# Refining a minibinder against type II secretion system protein I

The target is type II secretion system protein I from Aquisalinus, possibly just one domain of it. The binding site combines helices, strands and neighboring loops.

Target sequence: MAILSTAIAGALVLMTNQVSAAGDIERRLVAGIVAENVLVEAMASPAPPDLGTETGVEQMGGTDWAWSRVTAETPVESMVRISVDVREEGGEQVIRSLTAFKAVQ

Starting design, an 84-residue minibinder: SELERLRRRFLRILRRIRRIAREEGREEAEEYVLEVLEELAREGLNPTIILDYDPDEEEEEEEEELDEVTLIFAEDGEYYRVSA

This is the structural model for those sequences.
């Protein structure tokens, strides 16, 4: 009886961990969509993006996602570096981070 | 086809970016990205290259692992995506 109880407890812990991992994967997927949307918006603009930091919040998948987008110069005059970090609103952990390079013209 | 040729060329570039990031680091990989984009621009090609870094794994200060590299290009009015 004690051996069966230990095995059942072990299985329950494993099942809980699997659910948590699936939730984390889903969170990373949704945050990635937000990051890509923010990035593509800057890349699709006909005007070169302004240098500096822009921030915002986007609701997706039932969560409010805080994003920041930094546009900076590169050693190549005709190109800028654009980085987007996404985290849950109110959270400190960056969930996804994308960096892209865009020709300015 | 011309599209398949472009995709194979871009895939080779992405694999090299990944190798440089792994072996030399993020700064060296980004330098190569800039060089490649300049070369492609001289050929009339202006793709977008996106580096997807894992922000939290094994984080010490600035160390980040490159999860994926994606290239997006336009051909005949349509967008195409290649990833490594």
């Amino acid at each position: 009886m004690a051996i069966l109880s230990t095995a059942i407890a072990g299985a329950l812990v494993l099942m809980t961990n699997q659910v948590s991992a699936a939730g984390d994967i889903e969170r990373r997927l949704v945050a990635g969509i937000v990051a890509e949307n923010v990035l593509v918006e800057a890349m699709a603009s006909p005007a070169p993006p302004d240098l500096g930091t822009e921030t915002g919040v986007e609701q997706m998948g039932g969560t409010d996602w805080a994003w920041s987008r930094v546009t900076a110069e590169t050693p190549v005059e005709s190109m800028v570096r654009i980085s987007v970090d996404v985290r849950e609103e109110g959270g400190e952990q960056v969930i996804r981070s994308l960096t892209a390079f865009k020709a300015v013209q | 086809s011309e599209l398949e040729r472009l995709r194979r060329r871009f895939l080779r570039i992405l694999r090299r970016i990944r190798r440089i990031a792994r072996e030399e680091g993020r700064e060296e990989a980004e330098e190569y990205v800039l060089e490649v984009l300049e070369e492609l621009a001289r050929e009339g090609l202006n793709p977008t290259i996106i580096l997807d870094y894992d922000p939290d794994e094994e984080e010490e200060e600035e160390e980040e692992e490159l999860d994926e590299v994606t290239l997006i290009f336009a051909e005949d009015g349509e967008y195409y995506r290649v990833s490594a």

Every structure and outcome here is a computational prediction, and none comes from an assay.

The binder's second helix rests against the target, while its first strand pairs with the target strand that includes Thr99. Each step applies several swaps to the template, the best design so far, and is compared with it. Residues belong to the binder unless marked as the target's.

## Step 1: V36A+I50V

As a result of V36A+I50V, predicted affinity is gained. On the first strand, Val50 keeps the packing that Ile50 had against target Leu39 and Leu98. Helix position 36 has no steady target contact before or after. Leu37 and Leu51 now pack on target Phe101, and Asn46 on target Ala103, although Tyr53 loses a backbone hydrogen bond. Smaller side chains may let the binder settle closer, but neither swap is tested alone. This variant becomes the template.

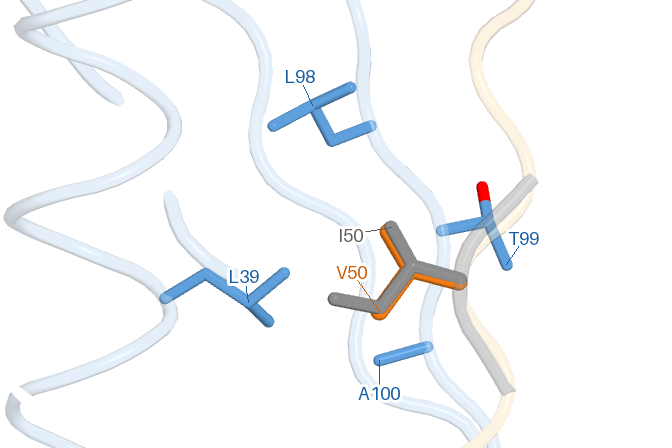
I50V near target Leu39, Leu98, Thr99 and Ala100, with the old binder laid onto the new pose; close-ups show old side chains gray, new ones orange and target residues blue. Each close-up shows one of several predicted models, with close polar atoms joined by dashes; some don't hold up in repeat predictions, and the text doesn't count them.

## Step 2: A41R+E78R+R81V

A41R+E78R+R81V does essentially nothing to predicted binding. On the second helix, Ala41 grazes target Met79, and Arg41 merely brushes target Ala103. Position 78, on the third strand, stays out of contact, while nearby Val81 finds target Ala11. Gains elsewhere may offset losses, which include the backbone hydrogen bond from Ile49 to target Phe101. The template stays.

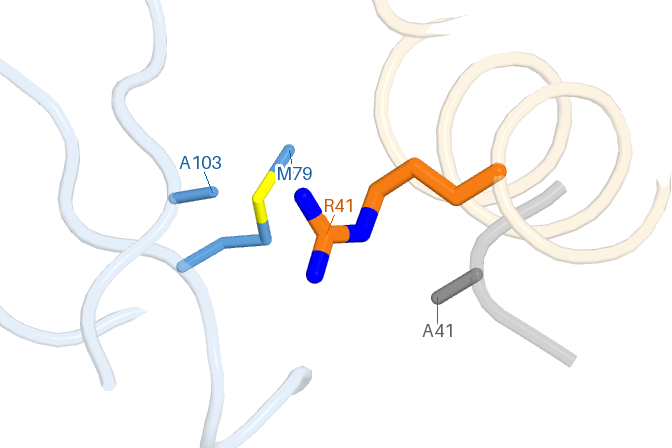
A41R beside target Met79 and Ala103.

## Step 3: R26E+E30K+L37Y

R26E+E30K+L37Y leaves the design a far weaker binder in the prediction. All three swaps lie on the second helix. Glu26 loses the hydrogen bond Arg26 made to target Thr99. Lys30 replaces Glu30's salt bridge to target Arg81 with a like charge. Bulky Tyr37 keeps target Met79 but trades target Phe101 for Ala103, and the pose shifts. Any of these could contribute.

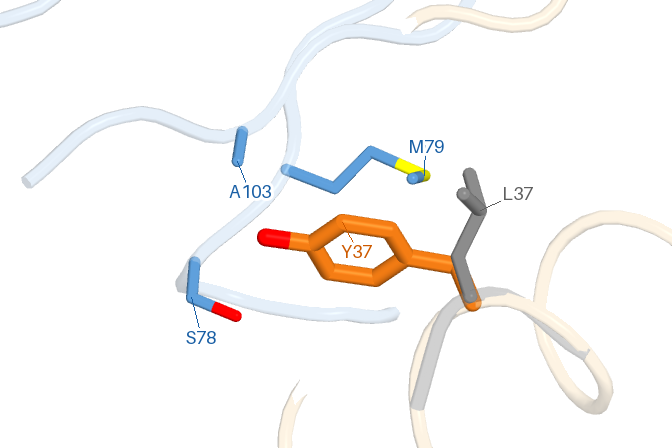
L37Y near target Ser78, Met79 and Ala103, with the old binder laid onto the new pose.

## Step 4: E38N+T48A

With E38N+T48A in place, the binder is expected to bind worse. The shorter Asn38 packs on target Met79 instead of Val76. On the first strand, Thr48 touches both target Met43 and Lys102, whereas Ala48 reaches only Met43. Lost reach is a plausible cost, apparently not repaid by a new salt bridge from Asp54 to target Arg28.

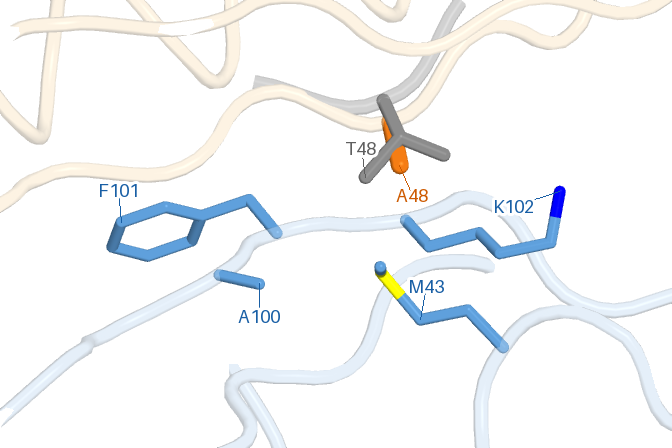
T48A among target Met43, Ala100, Phe101 and Lys102.

## Step 5: E30Y+R81F

The prediction classes E30Y+R81F as strongly affinity-reducing. Tyr30 packs on target Arg81, Thr99 and Phe101 and hydrogen-bonds to that threonine, but cannot keep the salt bridge. Arg26 loses its own bond to the same threonine. The binder's new Phe81 reaches target Ala11 and Leu14. Added packing seems a poor substitute for the lost polar pairings.

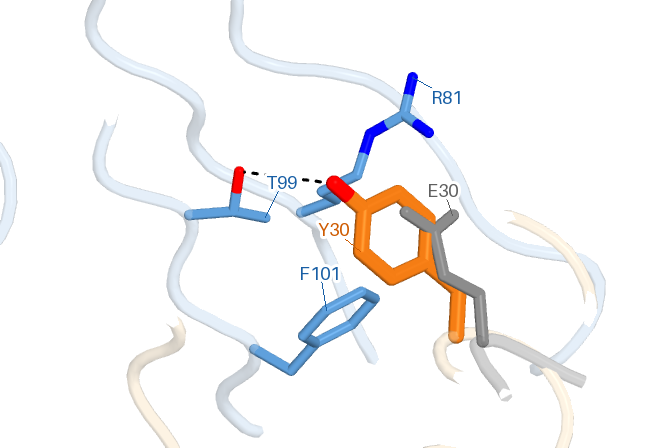
E30Y beside target Arg81, Thr99 and Phe101.

## Step 6: E30Q+E38K+R81I

As a result of E30Q+E38K+R81I, much predicted affinity is lost. Gln30 resembles glutamate in shape and still packs on target Phe101, but lacks the charge to pair with target Arg81. Lys38 retains target Val76, and Ile81 touches target Ala11. The missing salt bridge is again a suspect, though Val50 also loses its contact with target Leu39.

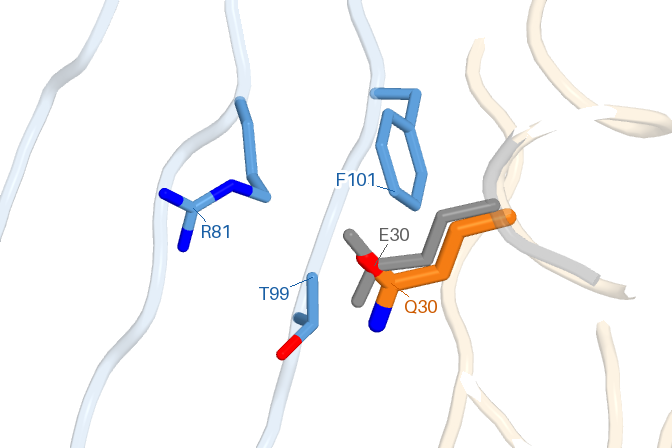
E30Q beside target Arg81, Thr99 and Phe101.

## Step 7: D56E+L71I

D56E+L71I makes essentially no difference to modelled binding. Lengthening the loop residue Asp56 to glutamate removes its hydrogen bond to target Gln93, suggesting that this bond matters little. Position 71, on the second strand, has no steady target contact with either side chain. The template is unchanged.

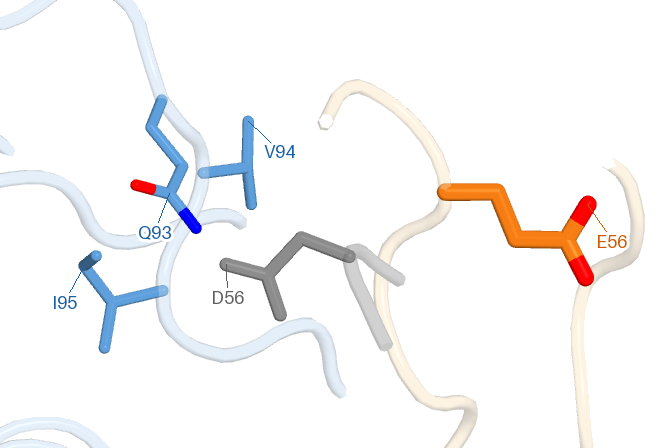
D56E near target Gln93, Val94 and Ile95.

## Step 8: I72E+R81M

I72E+R81M leaves a design predicted to bind far more weakly. Neither strand position steadily touches the target before or after, so direct contacts do not explain this. The pose shifts, and Arg26 loses its bond to target Thr99. Putting a charge in place of hydrophobic Ile72 may disturb the binder's own fold.

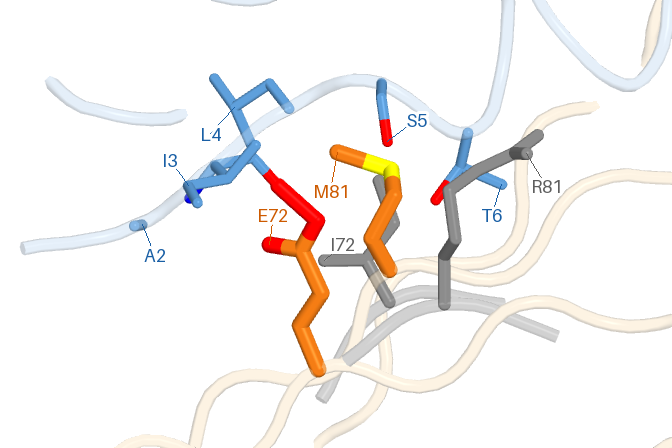
R81M and I72E with target Ala2 through Thr6, the old binder laid onto the new pose.

## Step 9: R26N+L34E+I72E

With R26N+L34E+I72E in place, the binder is expected to bind far worse. No reliable pose emerges, so the new contacts cannot be read. In the template, Arg26 bonds to target Thr99, and Leu34 sits among target Thr74, Val76, Met79 and Phe101. Glutamate is chemically ill suited to that largely nonpolar patch, and the questionable Glu72 is present too.

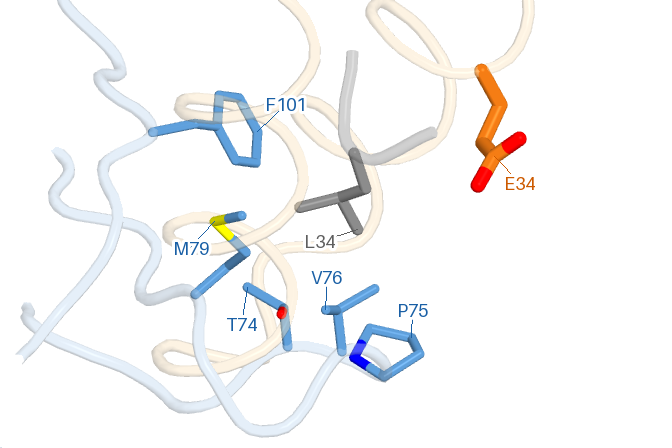
L34E near target Thr74, Pro75, Val76, Met79 and Phe101, with the variant laid onto the earlier design's pose.

## Step 10: I49L+Y53Q

I49L+Y53Q is computed to be affinity-reducing. Leu49 preserves the backbone hydrogen bond to target Phe101, and Gln53, like Tyr53, only grazes target Ser97. Apart from Asn46 leaving target Ala103, the contacts offer little explanation. Isoleucine and tyrosine both favor strands, so they may help hold this edge in shape.

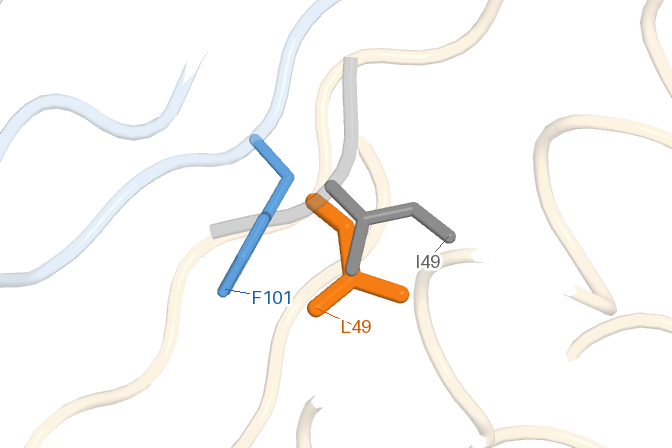
I49L beside target Phe101.

## Step 11: L34E+N46P

As a result of L34E+N46P, predicted affinity falls sharply. Glu34 still touches target Thr74, Met79 and Phe101 but loses Val76. Burying a carboxylate there probably costs favorable interactions with water. Pro46 also gives up the loop's contact with target Ala103 and may constrain the backbone.

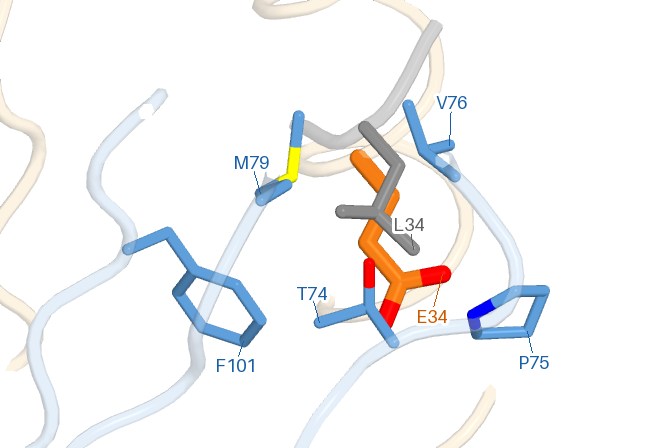
L34E among target Thr74, Pro75, Val76, Met79 and Phe101.

## Step 12: A41E+D67R+D76G

A41E+D67R+D76G improves predicted binding. Where Ala41 only grazed target Met79, Glu41 packs on it and hydrogen-bonds to target Ser78. Arg67, on the second strand, comes near the like-charged target Arg96, while loop position 76 remains out of contact. Val50 adds target Ala100, and Asp56 loses its bond to target Gln93. Glu41 is the most visible explanation, but its effect is not isolated. All three swaps enter the template.

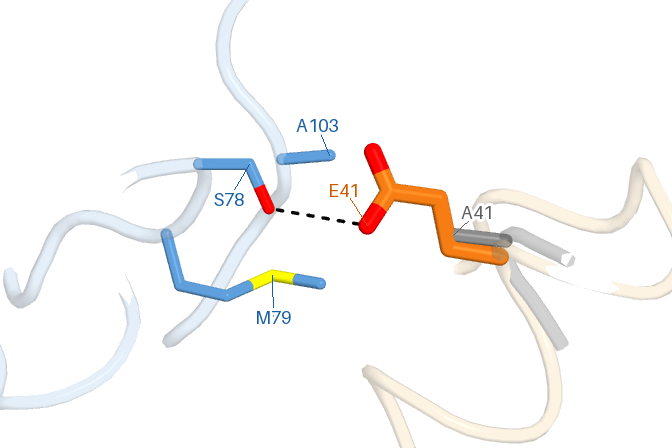
A41E beside target Ser78, Met79 and Ala103.

## Step 13: V33A+N46K+T48Y

V33A+N46K+T48Y leaves the design a weaker binder in the model. On the second helix, Ala33 retains little of Val33's packing on target Phe101, and Lys46 has no steady contact. Tyr48 keeps target Met43 but exchanges target Lys102 for Leu4 and Ile8. Both Glu30's packing and Ile49's backbone bond to target Phe101 disappear, suggesting a looser fit around that ring.

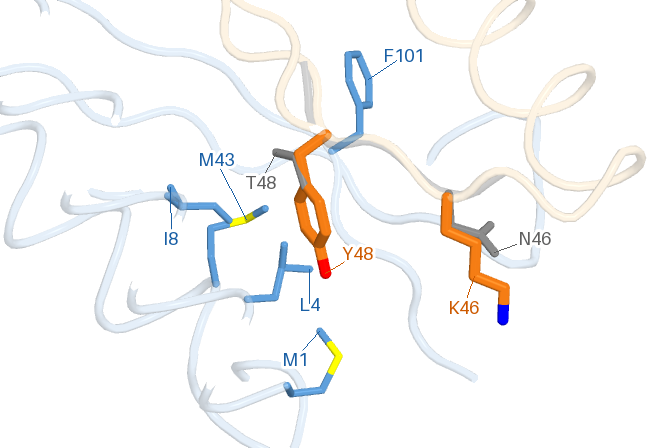
T48Y and N46K with target Met1, Leu4, Ile8, Met43 and Phe101, the old binder laid onto the new pose.

## Step 14: L14A+E38A+E41L

With L14A+E38A+E41L in place, the binder is expected to bind worse. Ala38 gives up target Val76 and barely reaches target Met79. Leu41 packs on target Ala103, abandoning Glu41's contacts with target Ser78 and Met79. This fits a useful role for the two glutamates, although trimming Leu14, a first-helix residue with no steady target contact, could also weaken the fold.

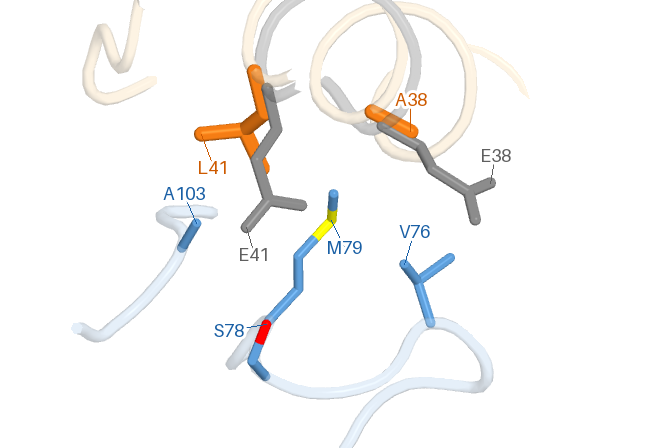
E41L and E38A near target Val76, Ser78, Met79 and Ala103.

## Step 15: V33A+L37M

V33A+L37M is predicted to be strongly affinity-reducing. Met37 keeps leucine's partners, target Met79 and Phe101, but Ala33 again scarcely reaches the ring. As in step 13, Glu30 moves from target Phe101 to Thr99, pointing to the shared V33A as the likely cause of that rearrangement. Glu41 also loses its bond to target Ser78, and flexible methionine may fit less snugly.

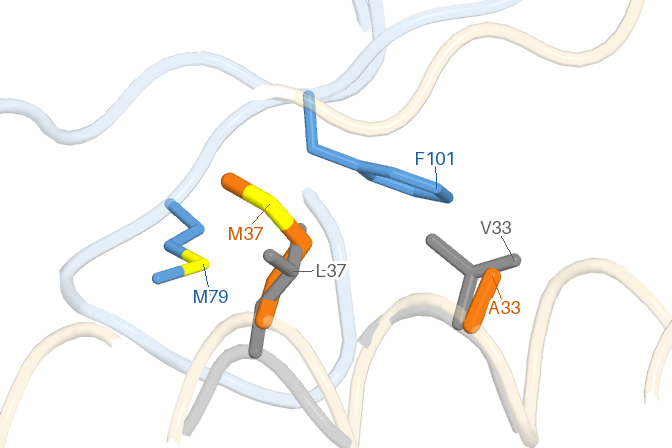
L37M and V33A beside target Met79 and Phe101, with the old binder laid onto the new pose.

## Step 16: R26Q+E30Q+D52S

As a result of R26Q+E30Q+D52S, predicted affinity drops steeply. Gln26 loses the bond to target Thr99, and Gln30 the salt bridge to target Arg81. On the first strand, Ser52 offers target Arg96 only a hydrogen bond, where Asp52 formed a salt bridge and packed on target Leu98. Neutral side chains appear to serve these two target arginines poorly.

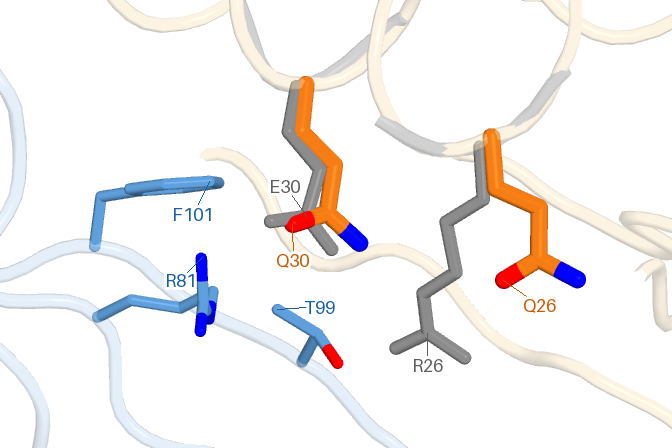
E30Q and R26Q near target Arg81, Thr99 and Phe101, with the old binder laid onto the new pose.

## The final design

The best design is the template from step 12, carrying V36A+I50V+A41E+D67R+D76G. It is predicted to bind far better than the start, with a confidently modelled interface.

Final sequence: SELERLRRRFLRILRRIRRIAREEGREEAEEYVLEALEELEREGLNPTIVLDYDPDEEEEEEEEELREVTLIFAEGGEYYRVSA

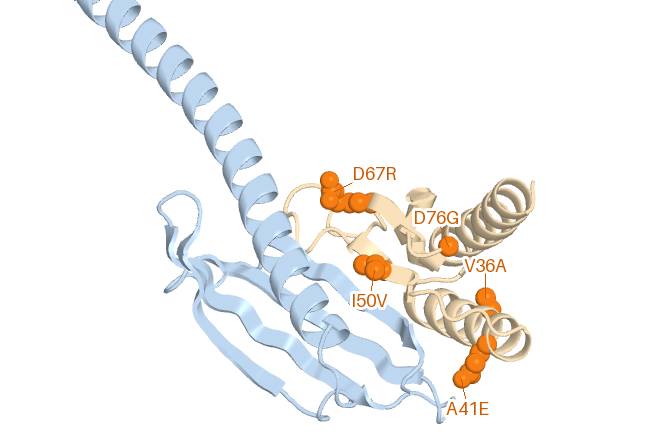
The whole final complex, with the target pale blue, the binder pale orange and side chains that differ from the start as orange spheres.

## What the target wants

Because swaps came in groups, these preferences are inferences. The predictions favor a hydrophobic helix face, with Val33, Leu34 and Leu37 covering target Phe101 and the leucines also reaching target Met79. Around it they favor Glu30 paired with target Arg81, Arg26 bonded to target Thr99, Glu38 against target Val76 and Glu41 bonded to target Ser78.

Along the first strand, they favor backbone pairing through Ile49 and Leu51, a modestly sized Thr48 touching target Met43 and Lys102, a compact hydrophobic Val50, and an acidic Asp52 facing target Arg96.

They disfavor removing the negative charge at 30, shrinking Val33, replacing Leu37 or Thr48, and putting glutamate at 34 or 72. Extra contacts with the target's N-terminal region bring no predicted gain in any variant that makes them.